# Editing a minibinder against a STAS domain-containing protein

Our target is a STAS domain-containing protein.

Target sequence: MRIDLTQTDVHLVARLSGRMTFADHGLFRKMLDGIRSDGVKSCVFDLAGLDAIDSSGLGMLMLAIEDARKGGWSLTVANAVGPVRQLLQLSRLDQMLKVA

Starting binder sequence: SRSSKKRRLLEELLREFDRQVEKGEKRLEEEEEEEEGEEEKEYLEKLRRTFRRVVDTVIDEYDRLQ

Backbone model:
Amino acid sequence: MRIDLTQTDVHLVARLSGRMTFADHGLFRKMLDGIRSDGVKSCVFDLAGLDAIDSSGLGMLMLAIEDARKGGWSLTVANAVGPVRQLLQLSRLDQMLKVA
Amino acid sequence: SRSSKKRRLLEELLREFDRQVEKGEKRLEEEEEEEEGEEEKEYLEKLRRTFRRVVDTVIDEYDRLQ
Repeated sequence: MRIDLTQTDVHLVARLSGRMTFADHGLFRKMLDGIRSDGVKSCVFDLAGLDAIDSSGLGMLMLAIEDARKGGWSLTVANAVGPVRQLLQLSRLDQMLKVA
Repeated sequence: SRSSKKRRLLEELLREFDRQVEKGEKRLEEEEEEEEGEEEKEYLEKLRRTFRRVVDTVIDEYDRLQ
């Protein structure tokens, strides 16, 4: 997986591309640590470039959603397509984002 | 039914998840972890608890649709 970050003031867009799997957990955790330390108030995970996600990747998104809720920053997961979108719908992640 | 199919898919996701995290934990143990490795183990434990809680909740929802 590759992560491309664009930050303007307190707003961050993280573009995720390629395949999101267990091997990416260290990279993803470090990105979340950076969000907390850099004063980010809102973040969008843009999944338009994400071709695949496995159960570990799904768990990473779930944990990020919980971290945002507890940390008081906004998180939106956007632009998922194909099999990635179907998996998010199966796990109800799209509904969790609306509730938060 | 469609509910039963989604339930089975979620159960398969749980099994795959457990397999992947267990493999990763074994690699960390074999590498004789430093202080950063301890933080990584804590992250993986949070990941495991969160994933199971969310997926079990959704499975319970599908069971109620039966």

Every complex here is a computer model, and every binding outcome is a prediction drawn from it rather than a measurement.

## The nonpolar contacts

We begin with Leu44His, which the model suggests leaves affinity far lower than in the starting design, our reference. Leu44, on the binder's second helix, rests against the target's Phe22 and His25. The mutant has no reliable placement on the target, so we can only infer that a polar ring suits this spot poorly.

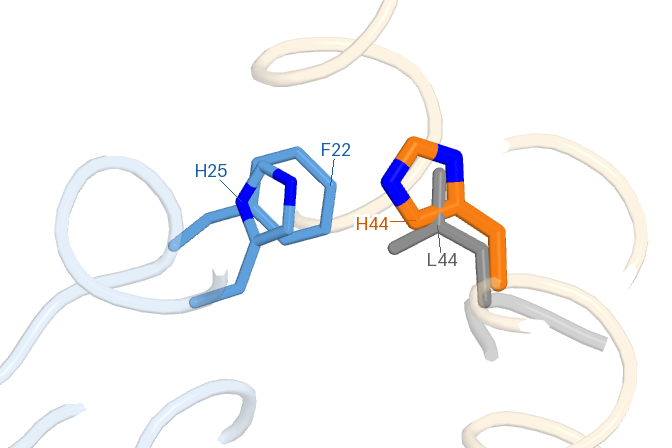
Leu44His beside the target's Phe22 and His25, with the old side chain gray, the new one orange and target residues blue. Here and below, any dashes link polar atoms that lie close in one sampled model; the discussion ignores those that don't recur across predictions.

For Lys6Glu + Tyr62Gln, predicted affinity declines. Lys6, on the binder's first helix, lies against the target's Leu90. Tyr62, on its second, hydrogen-bonds to that leucine's backbone and leans on the target's Arg92. The mutant's position is uncertain, and either edit could be responsible.

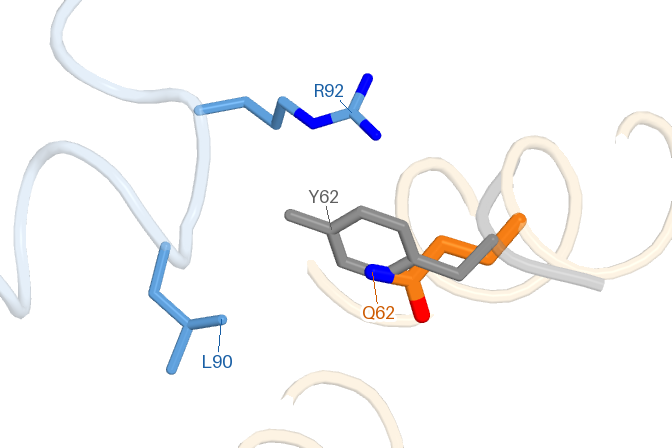
Tyr62Gln with the target's Leu90 and Arg92.

With Lys6Arg + Leu10Phe in place, the binder is predicted to fall far below the reference. Both original side chains touch the target's Leu90. Larger ones may crowd it, but we have no trustworthy complex in which to check.

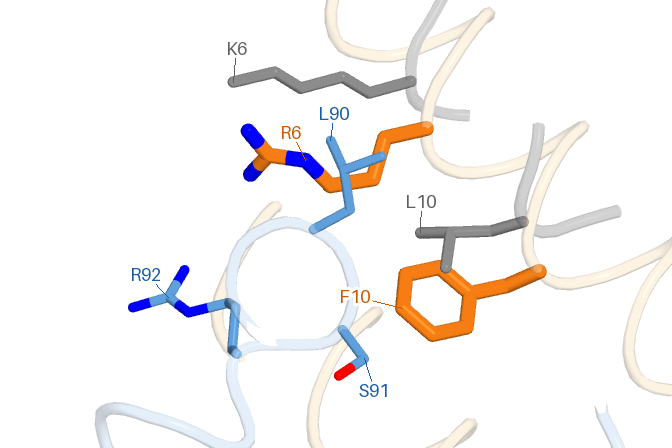
Lys6Arg + Leu10Phe near the target's Leu90, Ser91 and Arg92.

Phe51Trp behaves in the model as a badly compromised binder. The binder's Phe51 lies over the target's Ser55, Leu58, Gly59 and Met62. Glycine lets a ring come close to the helix backbone, and tryptophan may not fit the same space, though its placement is unresolved.

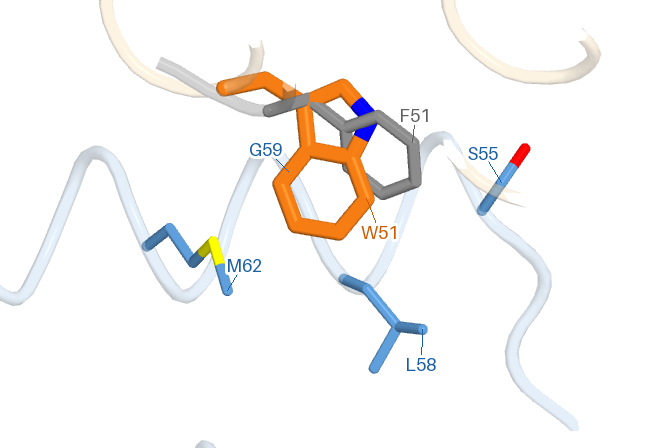
Phe51Trp with the target's Ser55, Leu58, Gly59 and Met62.

The model suggests that Phe51Tyr + Tyr62Asn leaves affinity much lower. This adds a hydroxyl to the ring over the target's Gly59 and removes the ring beside its Arg92. No convincing complex emerges, and we cannot separate the two effects.

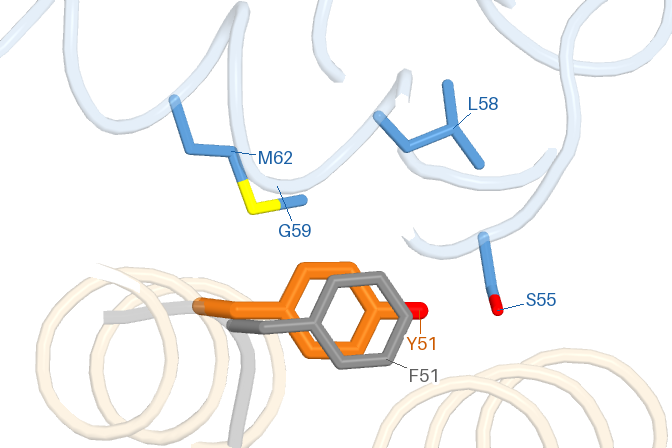
Phe51Tyr with the target's Ser55, Leu58, Gly59 and Met62.

For Leu47Gln, computed affinity drops steeply. The binder's Leu47 nestles against the target's Gly59, Met60 and Leu63. The model cannot dock the mutant with confidence, plausibly because burying an amide among nonpolar groups is costly.

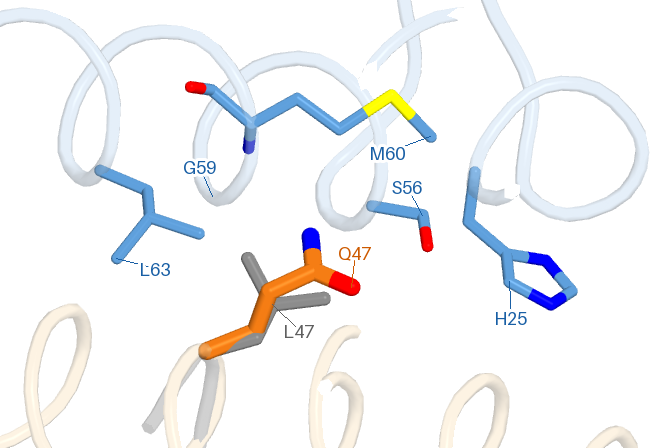
Leu47Gln near the target's Gly59, Met60 and Leu63.

With Lys6Val in place, the binder is expected to do far worse than the reference. Lysine's long chain reaches the target's Leu90, whereas valine is short and less comfortable in a helix. The mutant's placement is uncertain, but this time position 6 alone accounts for the loss.

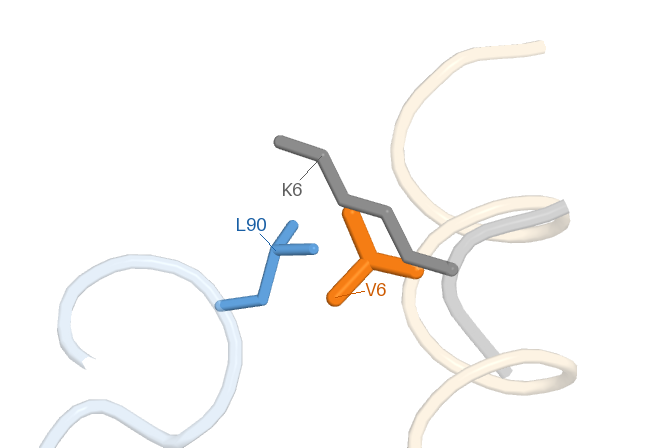
Lys6Val beside the target's Leu90.

Val54Leu comes out as a much weaker predicted binder, again without a dependable pose. The binder's Val54 meets the target's Met62 and Met96. Leucine is nonpolar too, so I would suspect its size or shape.

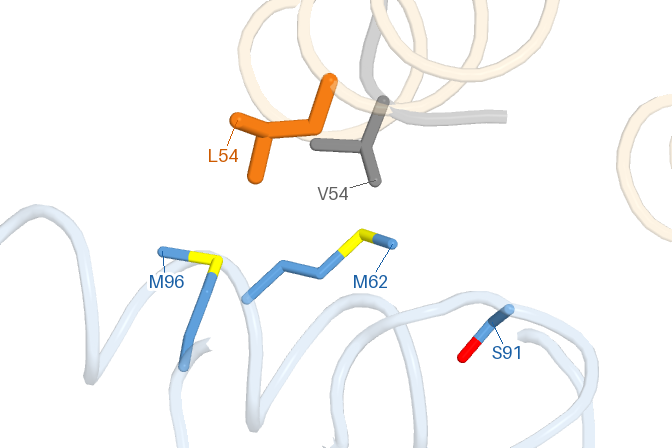
Val54Leu with the target's Met62, Ser91 and Met96.

## Around the target's Glu66, Arg92 and Arg29

The model suggests that Tyr43Phe + Lys46Arg leaves affinity higher than before. The binder's Phe43 keeps the tyrosine's contacts with the target's His25, Arg29 and Leu63. Its Arg46 still touches Leu63 and adds salt bridges to the target's Glu66 and Asp67. Elsewhere, the binder's Glu16 no longer sits near the like-charged target Asp54. The bridges are an attractive explanation, but neither edit is tested alone. This mutant becomes the reference.

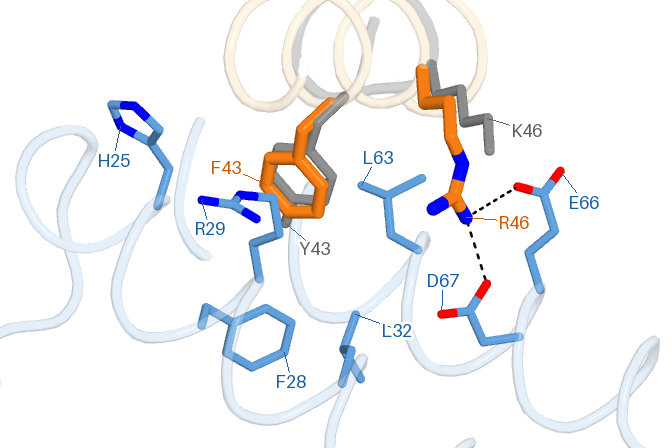
Tyr43Phe + Lys46Arg near the target's His25, Arg29, Leu63, Glu66 and Asp67.

For Leu65Glu, predicted affinity improves greatly. Leucine only grazes the target's Arg92, while glutamate forms a salt bridge with it, joining the binder's Glu61. That pairing probably drives the gain. Elsewhere the changes are mixed: the binder's Glu16 hydrogen-bonds to the target's Ser55 but approaches Asp54 again, its Arg46 nears the positive target Lys70, and its Leu13 leaves the target's Leu87. We carry the edit forward.

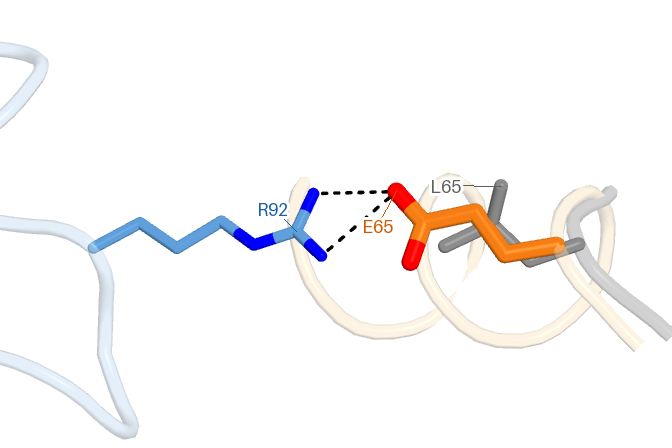
Leu65Glu with the target's Arg92.

With Phe51Tyr + Tyr62Arg in place, the binder is predicted to trail the reference by a wide margin. The ring over the target's Gly59 again gains a hydroxyl, and a positive charge replaces the tyrosine beside its Arg92. Either could be harmful, and the model offers no clear pose.

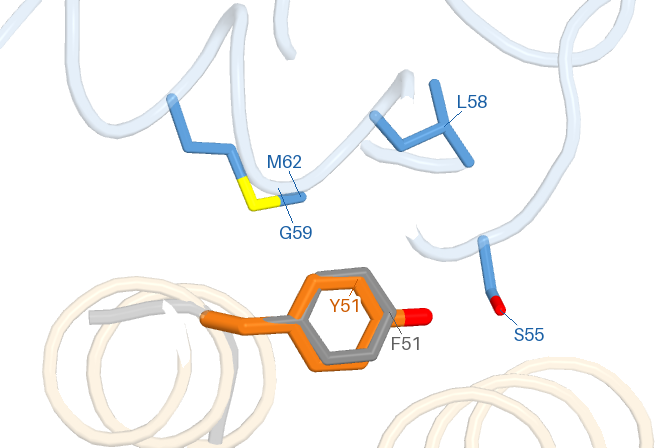
Phe51Tyr with the target's Ser55, Leu58, Gly59 and Met62.

Glu39Ala behaves in the model much like the reference. Alanine gives up a salt bridge to the target's Arg29 and scarcely reaches that residue. The bridge seems dispensable, perhaps because water competes for it. The reference keeps Glu39.

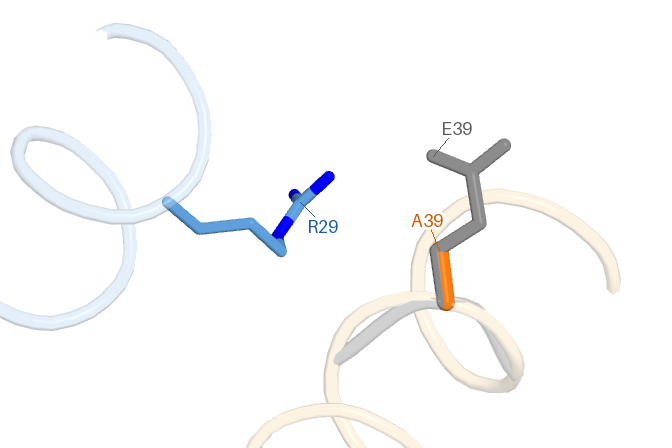
Glu39Ala beside the target's Arg29.

The model suggests that Val58Leu leaves affinity far lower. Both side chains touch the target's Ser91 and Arg92, while the binder's distant Glu16 loses its hydrogen bond to the target's Ser55. Extra bulk might shift the binder, but the contacts hardly explain so large a fall.

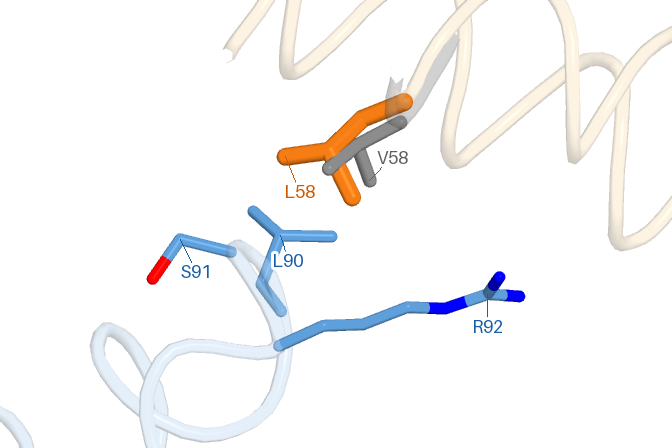
Val58Leu with the target's Leu90, Ser91 and Arg92.

## The first helix and the flanks of the second

For Glu25Ile, on the binder's first helix, computed affinity improves. Neither side chain makes steady contact with the target. Elsewhere, the binder's Glu40 gains a salt bridge to the target's Arg29 and a hydrogen bond to its Gly26 backbone. The target's Asp54 loses both an unfavorable neighbor, the binder's Glu16, and a hydrogen bond from the binder's Gln20. The effect is presumably indirect, perhaps through how the helices settle. This is our new reference.

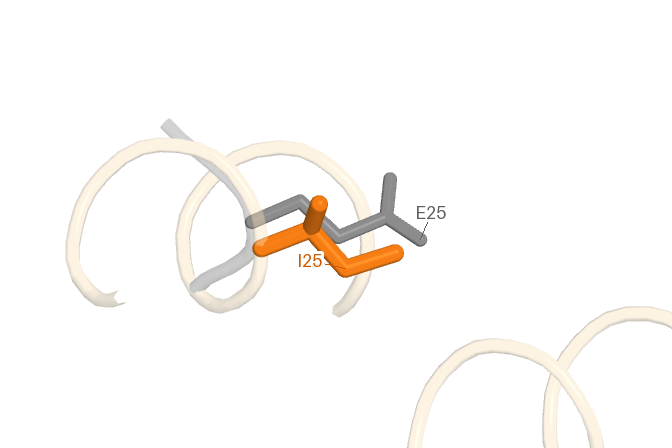
Glu25Ile, with no target residue close enough to be drawn.

With Thr50Val in place, the binder is predicted to roughly match the reference. Threonine touches the target's Met62 and Leu63 and hydrogen-bonds to its Glu66. Valine keeps only Met62, and the binder's Arg46 also loses its bridge to Glu66. Those links appear expendable here, though we keep Thr50.

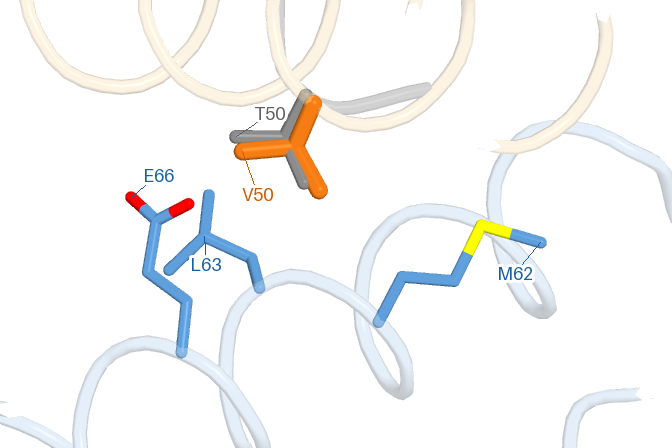
Thr50Val with the target's Met62, Leu63 and Glu66.

Glu39Ala, now tried on the current reference, behaves as a roughly equivalent binder in the model. The bridge to the target's Arg29 disappears again, while the binder's Arg46 gains a hydrogen bond to the target's Leu63 backbone. Glu39 stays, but seems to contribute little.

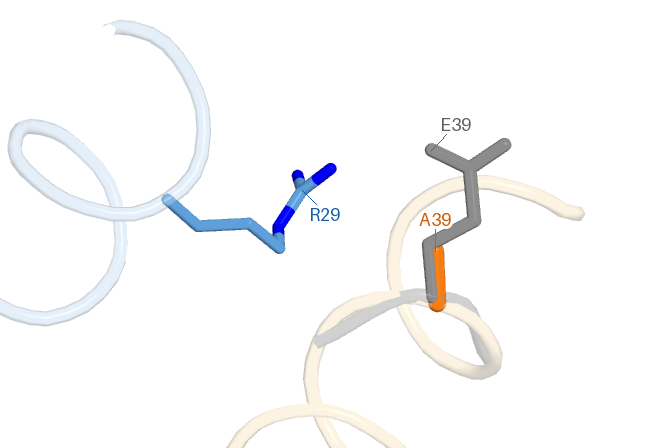
Glu39Ala next to the target's Arg29.

The model suggests that Tyr62Phe leaves affinity much lower. The ring still leans on the target's Arg92, but without its hydroxyl it cannot hydrogen-bond to the target's Leu90 backbone. The binder's Val21 also loses touch with the target's Phe22. Removing a single oxygen points to that hydrogen bond as an anchor, consistent with the earlier paired edits that replace this tyrosine.

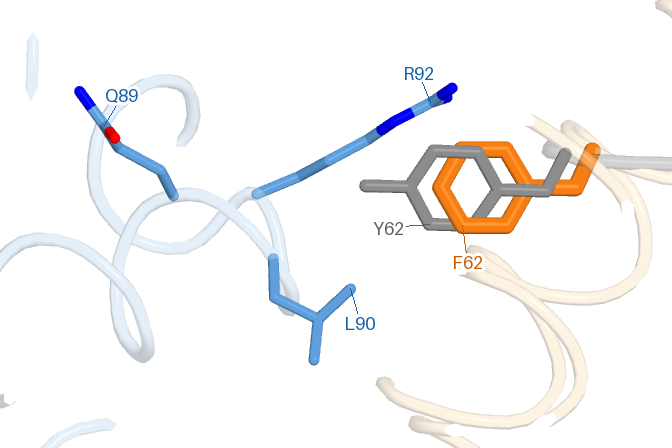
Tyr62Phe with the target's Gln89, Leu90 and Arg92.

For Thr50Asn, predicted affinity holds about steady. Asparagine hydrogen-bonds to the target's Met62 backbone and touches its Leu63 and Glu66. The binder's Arg46 again loses its Glu66 bridge, its Phe51 trades the target's Ser55 for Leu58, and its Leu10 reaches the target's Ser91. Position 50 apparently accepts modest side chains, polar or not, and the reference stands.

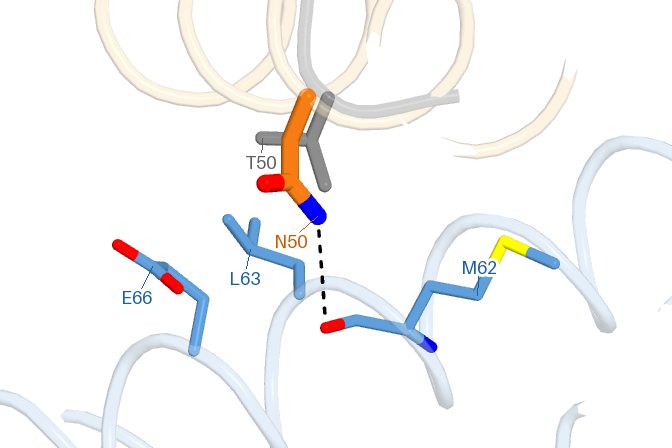
Thr50Asn with the target's Met62, Leu63 and Glu66.

With Glu40Tyr in place, the binder is expected to underperform the reference. Glutamate hydrogen-bonds to the target's His25 and Gly26 backbone and forms a salt bridge with its Arg29. Tyrosine merely rests against Gly26 and Arg29, which probably cannot make up for those polar links.

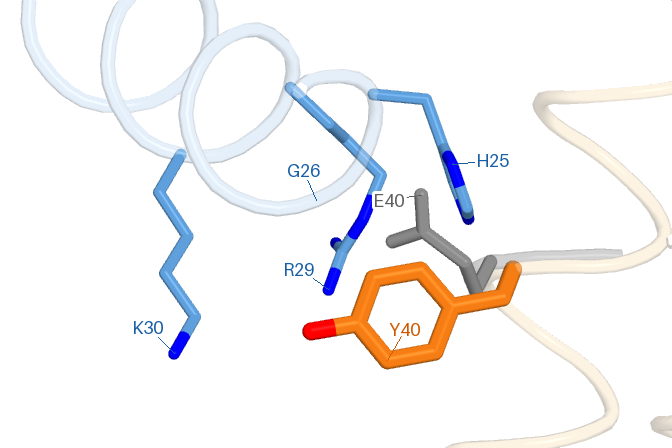
Glu40Tyr near the target's His25, Gly26, Arg29 and Lys30.

## The whole interface

The best design carries Glu25Ile + Tyr43Phe + Lys46Arg + Leu65Glu. It is predicted to bind far better than the starting design, and its interface is modeled with confidence.

Final binder sequence: SRSSKKRRLLEELLREFDRQVEKGIKRLEEEEEEEEGEEEKEFLERLRRTFRRVVDTVIDEYDREQ

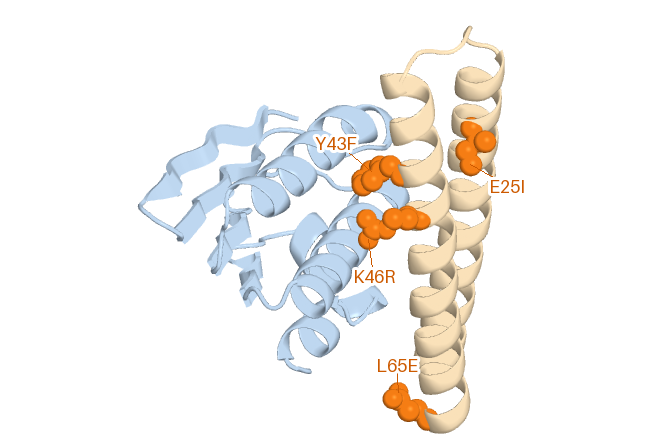
The final complex, with the target pale blue, the binder pale orange and the side chains that differ from the start as orange spheres.

So what does this target want? The predictions favor a closely fitted nonpolar core on the binder's second helix: Leu44 against the target's Phe22, Leu47 and Phe51 over its Gly59, Val54 at its methionines, and Val58 by its Ser91 and Arg92. They argue against polar replacements at 44 and 47, and against larger side chains at 51, 54 and 58. By the target's Leu90, they favor keeping the binder's Lys6 and its Tyr62, hydroxyl included.

Around that core, the models prefer complementary charge: the binder's Glu65 facing the target's Arg92, and its Glu40 by the target's His25 and Arg29. Binder Arg46, facing the target's acidic residues, is favored together with Phe43. Not every salt bridge is predicted to matter, since binder positions 39 and 50 tolerate edits that break one. And isoleucine is preferred at binder position 25, even without a steady contact of its own.